# Fitting an antibody to 8-oxo-dGTP diphosphatase

The surface covered by our antibody was mostly a stretch of β-strands, with exposed aromatic and aliphatic side chains, bordered by a loop and by helices. It belonged to 8-oxo-dGTP diphosphatase from Legionellales. Every structure and every effect on binding here was a prediction, presumably a reasonable guess, and none was measured.

The target: MDVAVGVIINAQQQVLITQRPPNVDCGGQWEFPGGKIEPGERPTQALTRELKEELGIESIDASFLFTITIHSDTQLLKLHVYLVNSYKGQPTCCEQQEDLRWVAITHLKKYDFPKANHKILQYLAGQF

The starting antibody Fv: VH: QVQLVQSGAEVKKPGASVKVSCKASGYTFANYQLSWVRQAPGQGLEWMGWIFAGLGLKSYNQKLQGRVTMTTDTSTSTAYMELRSLRSDDTAVYYCARLGGGDGPYLLYWGQGTLVTVSS VL: DIVMTQSPDSLAVSLGERATINCKSSQSSSDSWYALNSLTWYQQKPGQPPKLLIYWRSDRFSGVPDRFSGSGSGTDFTLTISSLQAEDVAVYYCQSLYDGLYTFGQGTKLEIK

Backbone model:
Amino acid sequence: MDVAVGVIINAQQQVLITQRPPNVDCGGQWEFPGGKIEPGERPTQALTRELKEELGIESIDASFLFTITIHSDTQLLKLHVYLVNSYKGQPTCCEQQEDLRWVAITHLKKYDFPKANHKILQYLAGQF
Amino acid sequence: QVQLVQSGAEVKKPGASVKVSCKASGYTFANYQLSWVRQAPGQGLEWMGWIFAGLGLKSYNQKLQGRVTMTTDTSTSTAYMELRSLRSDDTAVYYCARLGGGDGPYLLYWGQGTLVTVSS
Amino acid sequence: DIVMTQSPDSLAVSLGERATINCKSSQSSSDSWYALNSLTWYQQKPGQPPKLLIYWRSDRFSGVPDRFSGSGSGTDFTLTISSLQAEDVAVYYCQSLYDGLYTFGQGTKLEIK
Repeated sequence: MDVAVGVIINAQQQVLITQRPPNVDCGGQWEFPGGKIEPGERPTQALTRELKEELGIESIDASFLFTITIHSDTQLLKLHVYLVNSYKGQPTCCEQQEDLRWVAITHLKKYDFPKANHKILQYLAGQF
Repeated sequence: QVQLVQSGAEVKKPGASVKVSCKASGYTFANYQLSWVRQAPGQGLEWMGWIFAGLGLKSYNQKLQGRVTMTTDTSTSTAYMELRSLRSDDTAVYYCARLGGGDGPYLLYWGQGTLVTVSS
Repeated sequence: DIVMTQSPDSLAVSLGERATINCKSSQSSSDSWYALNSLTWYQQKPGQPPKLLIYWRSDRFSGVPDRFSGSGSGTDFTLTISSLQAEDVAVYYCQSLYDGLYTFGQGTKLEIK
């Protein structure tokens, strides 16, 4: 399964994270905004669609950062991580997200993320 | 128009270090990933790593065994690549290259290249 | 590690004829959808940096002549020049990204027959 993930950073070098609803898998945990790449979509099309649906932002300009492969018991998950260079609008919870926050990169480790996102956190922490 | 202008050719002895600069213009330097790619004479392209100035993020090709350091100076829109403990097989043209936008990781804008010659 | 193997290493084609350059990925994973679609082709002339031709396996970059096309499926990819021009003499490289590593093919030298 392929997922597009957006790293959205403001002028204060804070990254936007969203909280999953309590009744879902990994409920209450934090994640980077994004979602499944649907058949016929390219990663940036999926990212643009998901960011509009989840956050109400549009006019997405994004650059590729890296891909992360995550193995699970039943399937292979691939995260296609993009830097969102610019967007139009103000991010708000437009779907079932419990919360959203702008968090300094140095403080991301204080938040409970699924183990699957660990490599994203390592990259953002400047490992090397 | 995006431009990447690199520092001039270098001649070094084995065991020395070299630092190549890449001055960027025509885009917001802090917002884009920049890669370094080298090419030994008559050989193919080898990716060395990338740096993202806005967040201080970087990733290195592990085959360079920690001999490479990439840095940026955002006030001058300049990226640097330093290669230490030089060997004769480090003789190559070194390129900086910026990613394009869109869906695949592709290197769209390239510097003119910097020849580094390592000889005794 | 992924190896990108190009064939042939060199190719001589008459002006106006078709040139075909192949690139094969050593990856065996069935879950390499992104790697299959992220394949990139570059052209490099002597003394110059590489120039982007094709990205996302088959998308021709703006300003690239329409005689250049990219295709492929599975682990096998092809760059085609439908009618060779003198200015197409160059070395051609494929490139993929897999597991955070940018990997280039060894190059294919294209010459006029």

Numbering runs sequentially along each chain, without an antibody scheme. Antibody residues are marked VH or VL, and unmarked residues are the target's.

At the start, VH L99, VH P105, VL Y34 and VL L97 gathered around F64. CDR-H2 covered a hydrophobic area including F66 and L83, while VL D59 formed a salt bridge with R42. Each design was built on and compared with the best so far, which we will call the reference.

## 1. VH G104F

Swapping VH G104F into CDR-H3 ranked worse than the start. The glycine had only grazed Y82. The phenylalanine reached F64, but VL W33 lost its hold on D2, I37 and P43. The added bulk may have disturbed the neighbouring loop, and the swap was dropped.

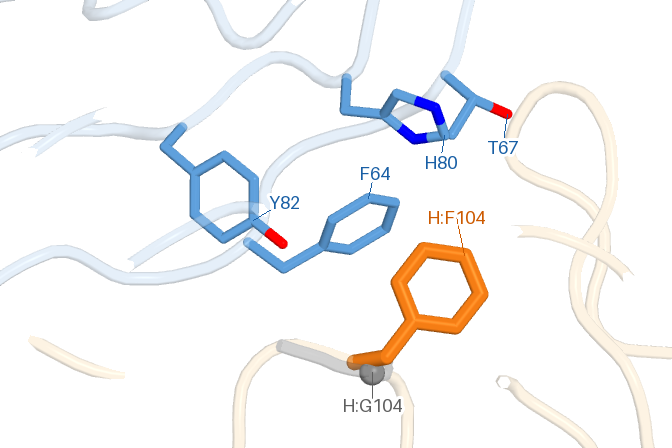
VH G104F near F64, T67, H80 and Y82, with the old side chain gray, the new one orange and target residues blue. These views use one predicted model apiece and draw its polar contacts as dashes; the text counts only contacts that most of the models share.

## 2. VL Y34H

VL Y34H, in CDR-L1, scored level with the reference and was not kept. The tyrosine had rested against P43, F64 and H80, whereas the smaller histidine met P39. VL W33 also left I37 and P43. That these losses cost so little suggested the tyrosine was dispensable.

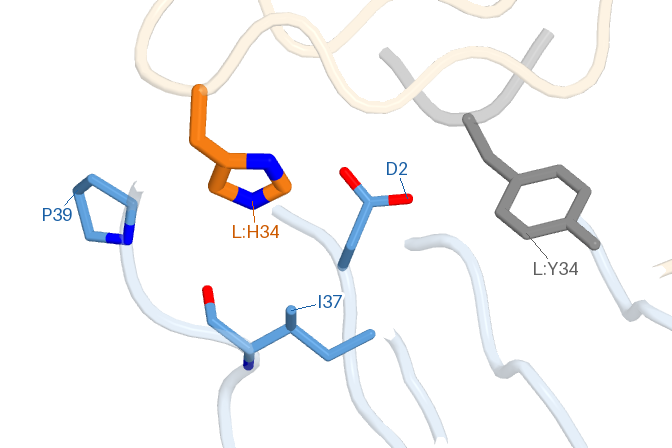
VL Y34H beside D2, I37 and P39, with the old binder laid onto the new pose.

## 3. VL D99N

The predicted effect of VL D99N, in CDR-L3, was negative. Both aspartate and its neutral amide merely brushed T69, so the local contacts did not explain it. The antibody shifted, however, parting VH D103 from R42 and VL W33 from D2 and I37. The aspartate stayed.

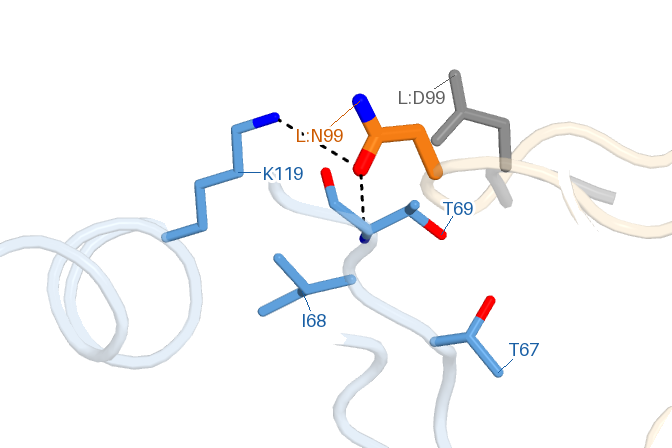
VL D99N with T67, I68, T69 and K119.

## 4. VH G56Q

With VH G56Q, in CDR-H2, predicted affinity was essentially unchanged, and the reference stood. The glycine had lain just within reach of G126, and the glutamine found no lasting partner. A polar side chain left in water would be expected to add little.

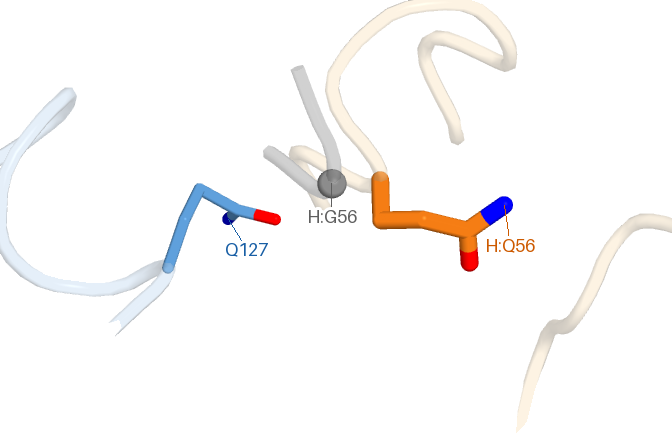
VH G56Q shown with Q127.

## 5. VL D99G

VL D99G scored far below the reference and was discarded. The aspartate had made only glancing contact with T69, yet with glycine there the antibody could not be placed reliably on the target. Glycine may have loosened CDR-L3, but there were no trustworthy contacts to check that idea against.

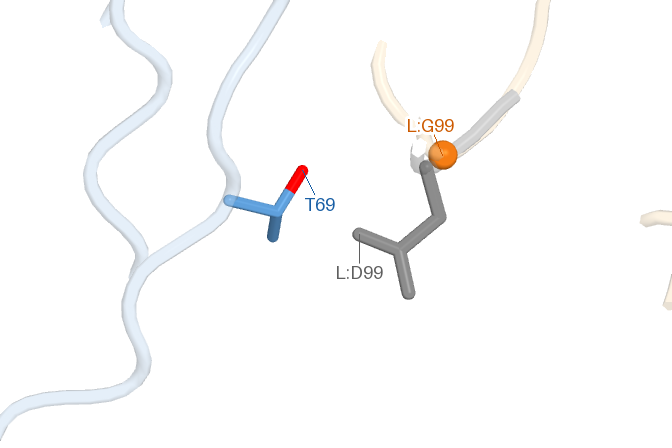
VL D99G shown with T69.

## 6. VH L99I + VH G102F

Two CDR-H3 swaps, VH L99I + VH G102F, together ranked worse. The isoleucine kept the leucine's contact with F64. Where glycine had skimmed the surface, phenylalanine settled against T44, I60, A62 and Y82, with a backbone hydrogen bond to A62.

Meanwhile VH D103 lost its contact with R42 and a hydrogen bond to T44, and VL W33 left D2. Those losses may have outweighed the new packing, though the branched isoleucine could also have been responsible. Neither swap went forward.

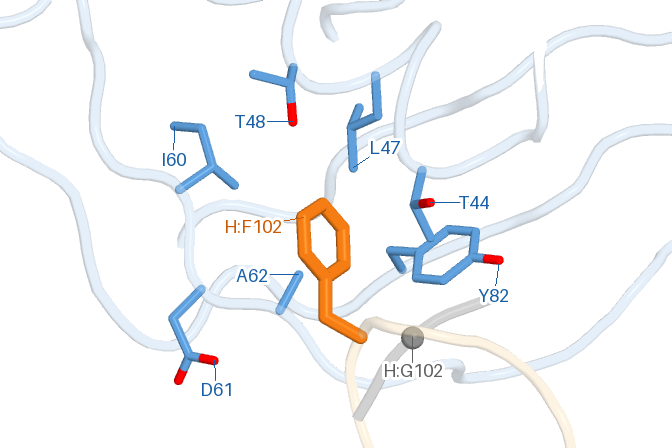
VH G102F among T44, I60, A62 and Y82.

## 7. VL W33F + VL Y34E

Predicted affinity was higher with VL W33F + VL Y34E, in CDR-L1, and this design became the reference. The phenylalanine retained the tryptophan's contacts with D2, I37 and P43 and added H80. The glutamate gave up the tyrosine's packing for a hydrogen bond to T67 and a salt bridge with K78.

Elsewhere, VH L57 reached L65 and Q127, and the VH G104 backbone bonded to Y82. An acid plausibly suited a spot offering a hydroxyl and a lysine, but the two swaps could not be credited separately.

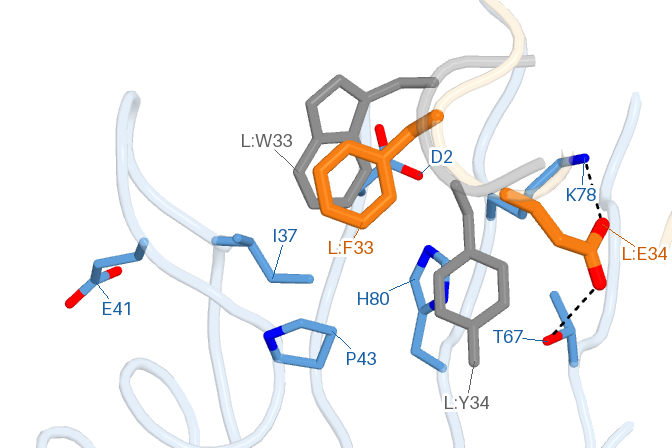
VL W33F + VL Y34E with D2, I37, P43, T67, K78 and H80.

## 8. VH G104S + VL D59Y

VH G104S + VL D59Y scored below the new reference, so both were dropped. In CDR-H3, serine lost the glycine's backbone bond to Y82. In CDR-L2, tyrosine could not replace the aspartate's salt bridge with R42. Neither new residue held a steady contact. The antibody moved and VH D103 paired with R42 instead, apparently without making up the loss.

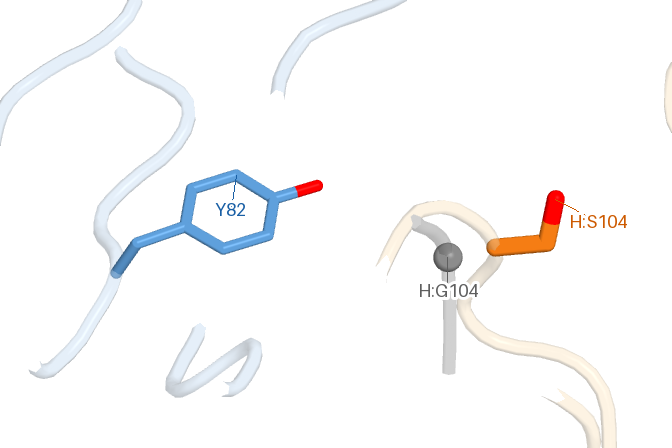
VH G104S shown with Y82.

## 9. VH L55N + VH P105Y

For VH L55N + VH P105Y, the predicted effect was negative. The CDR-H2 leucine had nestled against I9 and F128, which the asparagine hardly reached. In CDR-H3, tyrosine kept the proline's contact with F64 and hydrogen-bonded to H80, while VH G104 lost its bond to Y82. A polar amide on a greasy patch was one likely cost, and losing proline's rigidity possibly another. The reference held.

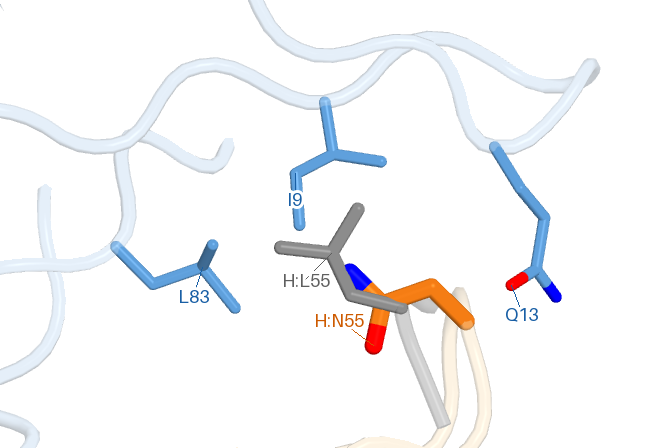
VH L55N near I9, Q13 and L83, with the old binder laid onto the new pose.

## 10. VL L97E

The single CDR-L3 swap VL L97E ranked far better and was carried forward. The leucine had simply leaned on F64. Glutamate preserved that contact, lay against T67 as well, and hydrogen-bonded to both its backbone and its side chain. Its carbon stem apparently did the leucine's job while its tip satisfied polar groups on the strand.

The antibody also resettled. VH Q33 and VH G102 bonded to the backbone of F64, and VH W50 reached Y123, while contacts from VH Y32 to S63, VH G102 to A62 and VH D103 to R42 went away. The benefit may therefore have extended well beyond the swapped residue.

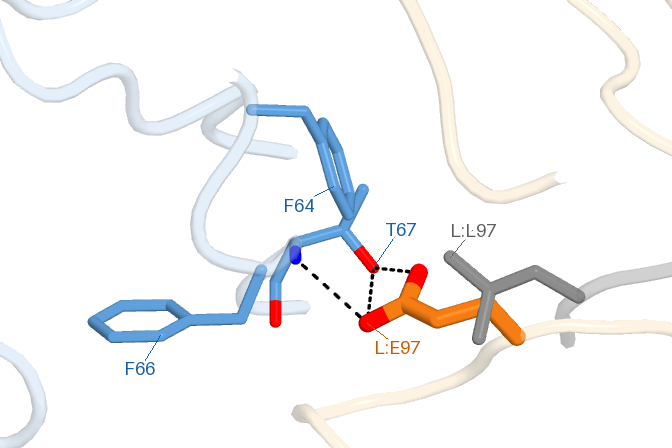
VL L97E beside F64, F66 and T67.

## 11. VH P105R + VL D99N

VH P105R + VL D99N ranked alongside the updated reference and did not replace it. In CDR-H3, arginine stayed on F64, as proline had, and added hydrogen bonds to H80 and Y82. VL D99 had by now acquired bonds to T67, T69 and Y123 and a salt bridge with K119. Asparagine held on to T67 and T69 only. Gains and losses may have cancelled, or each may have been small.

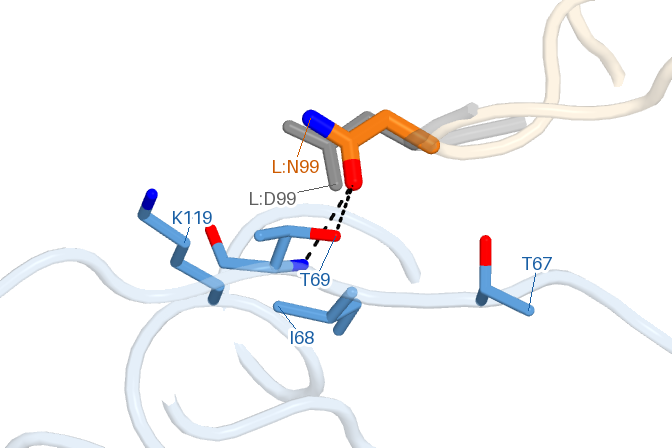
VL D99N near T67, I68, T69 and K119.

## 12. VH G54K + VH P105R

The predicted effect of VH G54K + VH P105R was neutral, and neither was adopted. In CDR-H2, lysine reached L83 where glycine had no stable contact. The arginine again touched F64 and bonded to H80 and Y82. As in design 11, VH D103 gained contacts with R42, P43 and T44 while VH G102 lost its backbone bond to F64. CDR-H3 seemed to have traded one grip for another.

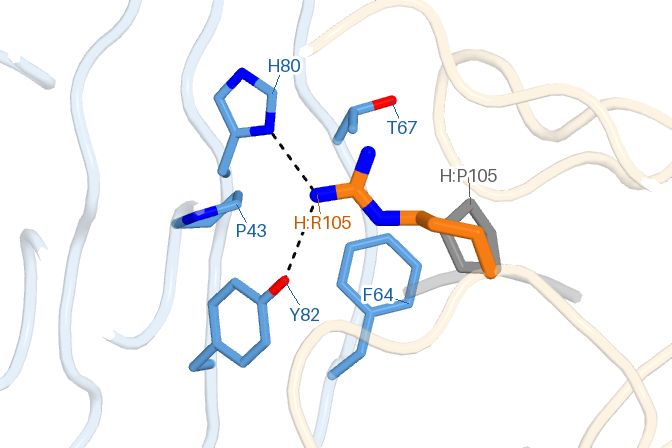
VH P105R among P43, F64, T67, H80 and Y82.

## 13. VL D99N

Made alone on this reference, VL D99N scored about the same and was not retained. Asparagine kept the bond to the T69 backbone but lost the links to T67, K119 and Y123, so the salt bridge appeared to contribute little. The same swap had ranked worse in design 3, a reminder that a swap's effect can depend on the surrounding sequence and pose.

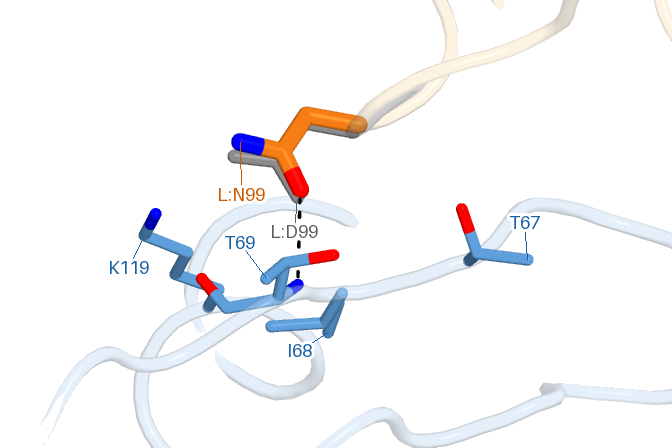
VL D99N alongside T67, I68, T69 and K119.

## 14. VH G104Y + VL S32Y

VH G104Y + VL S32Y gave lower predicted affinity, leaving the reference in place. The CDR-H3 tyrosine only grazed Y82, gaining nothing on glycine. In CDR-L1, serine had hydrogen-bonded to D2 through backbone and side chain, whereas tyrosine lost those bonds and merely brushed Q75 and L76. Its ring was probably too large for that close polar fit, although every design that replaced VH G104 ranked worse, so either swap could have mattered.

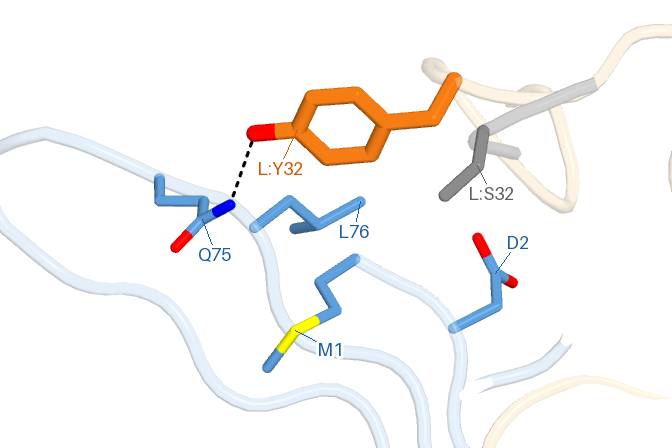
VL S32Y with M1, D2, Q75 and L76.

## 15. VL Y98F + VL G100I

The ranking hardly moved with VL Y98F + VL G100I, in CDR-L3, and the pair was set aside. Phenylalanine stayed against T69 but, lacking the hydroxyl, lost the hydrogen bond to H71. Where glycine had made only faint contact, isoleucine covered F66 and I68 and formed a backbone bond with T67. VH L57 left L124, so the new burial may simply have offset the losses.

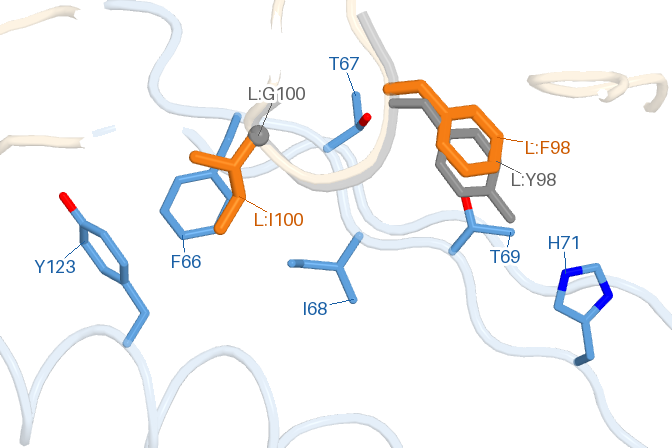
VL Y98F + VL G100I with F66, T67, I68, T69, H71 and Y123.

## 16. VL F33W + VL E97Q

VL F33W + VL E97Q scored on a par with the reference, which stayed. In CDR-L1, tryptophan kept the phenylalanine's contacts with E38 and P39 and added I37. In CDR-L3, glutamine retained F64 and the bond to the T67 side chain but lost the bond to its backbone, while VL D99 gained contacts with T67 and I68. This hinted that hydrogen bonding mattered more than charge at VL position 97, though the partner swap could have hidden a cost.

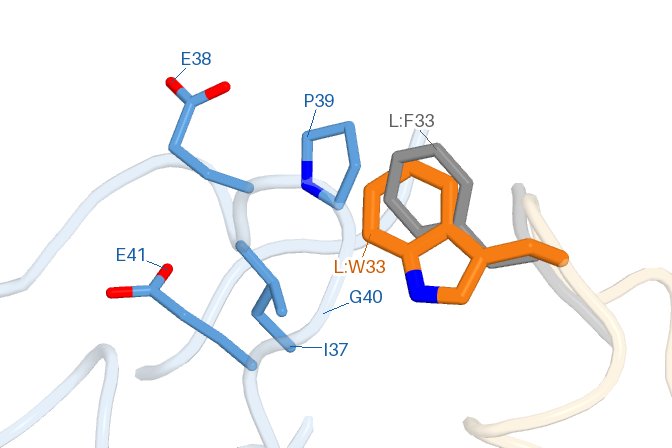
VL F33W beside I37, E38, P39, G40 and E41.

## What this target wanted

The best overall was design 10, carrying VL W33F + VL Y34E + VL L97E. It ranked far better than the start, and its interface was predicted with confidence.

Its sequence: VH: QVQLVQSGAEVKKPGASVKVSCKASGYTFANYQLSWVRQAPGQGLEWMGWIFAGLGLKSYNQKLQGRVTMTTDTSTSTAYMELRSLRSDDTAVYYCARLGGGDGPYLLYWGQGTLVTVSS VL: DIVMTQSPDSLAVSLGERATINCKSSQSSSDSFEALNSLTWYQQKPGQPPKLLIYWRSDRFSGVPDRFSGSGSGTDFTLTISSLQAEDVAVYYCQSEYDGLYTFGQGTKLEIK

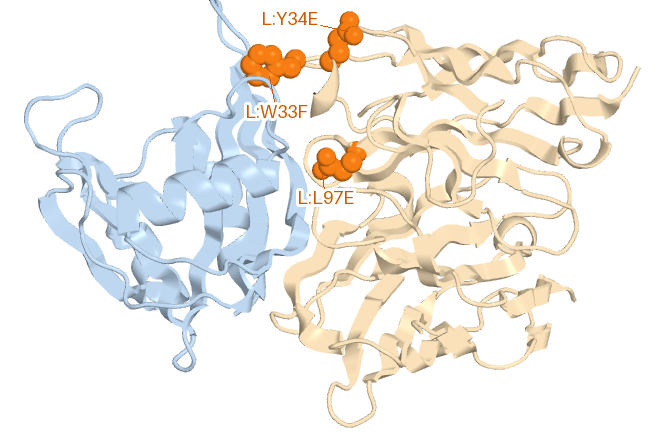
The whole final complex, with the target pale blue, the antibody pale orange and side chains that differ from the start as orange spheres.

The predictions favored a hydrophobic cover combined with hydrogen bonds along the strand from F64 to T69. VH L99 and VH P105 sat on F64, while VH W50, VH F52, VH L55 and VH L57 supplied aromatic and aliphatic surface for I9, L65, F66, L83, Y123 and L124. VH Q33, VH G102 and VL D99 bonded to the strand's backbone. The clearest preference was at VL position 97, for a side chain such as glutamate that could both touch F64 and bond to T67.

Around the rim, the favored design had a small polar residue at VL position 32 for D2, an aromatic at VL position 33, and an acid at VL position 59 for R42, though none was tested alone. VL E34 arrived in a favorable pair, but in the final pose VL D31 was the partner of K78.

The predictions argued against replacing VH G104 and against glycine at VL position 99. Less certainly, because the swaps came in pairs, they disfavored bulk at VH position 102 or VL position 32, a polar residue at VH position 55, and loss of the acid at VL position 59. Larger side chains often gained contacts at their neighbours' expense, so the predictions favored matching the strand's polar groups while leaving the hydrophobic cover intact.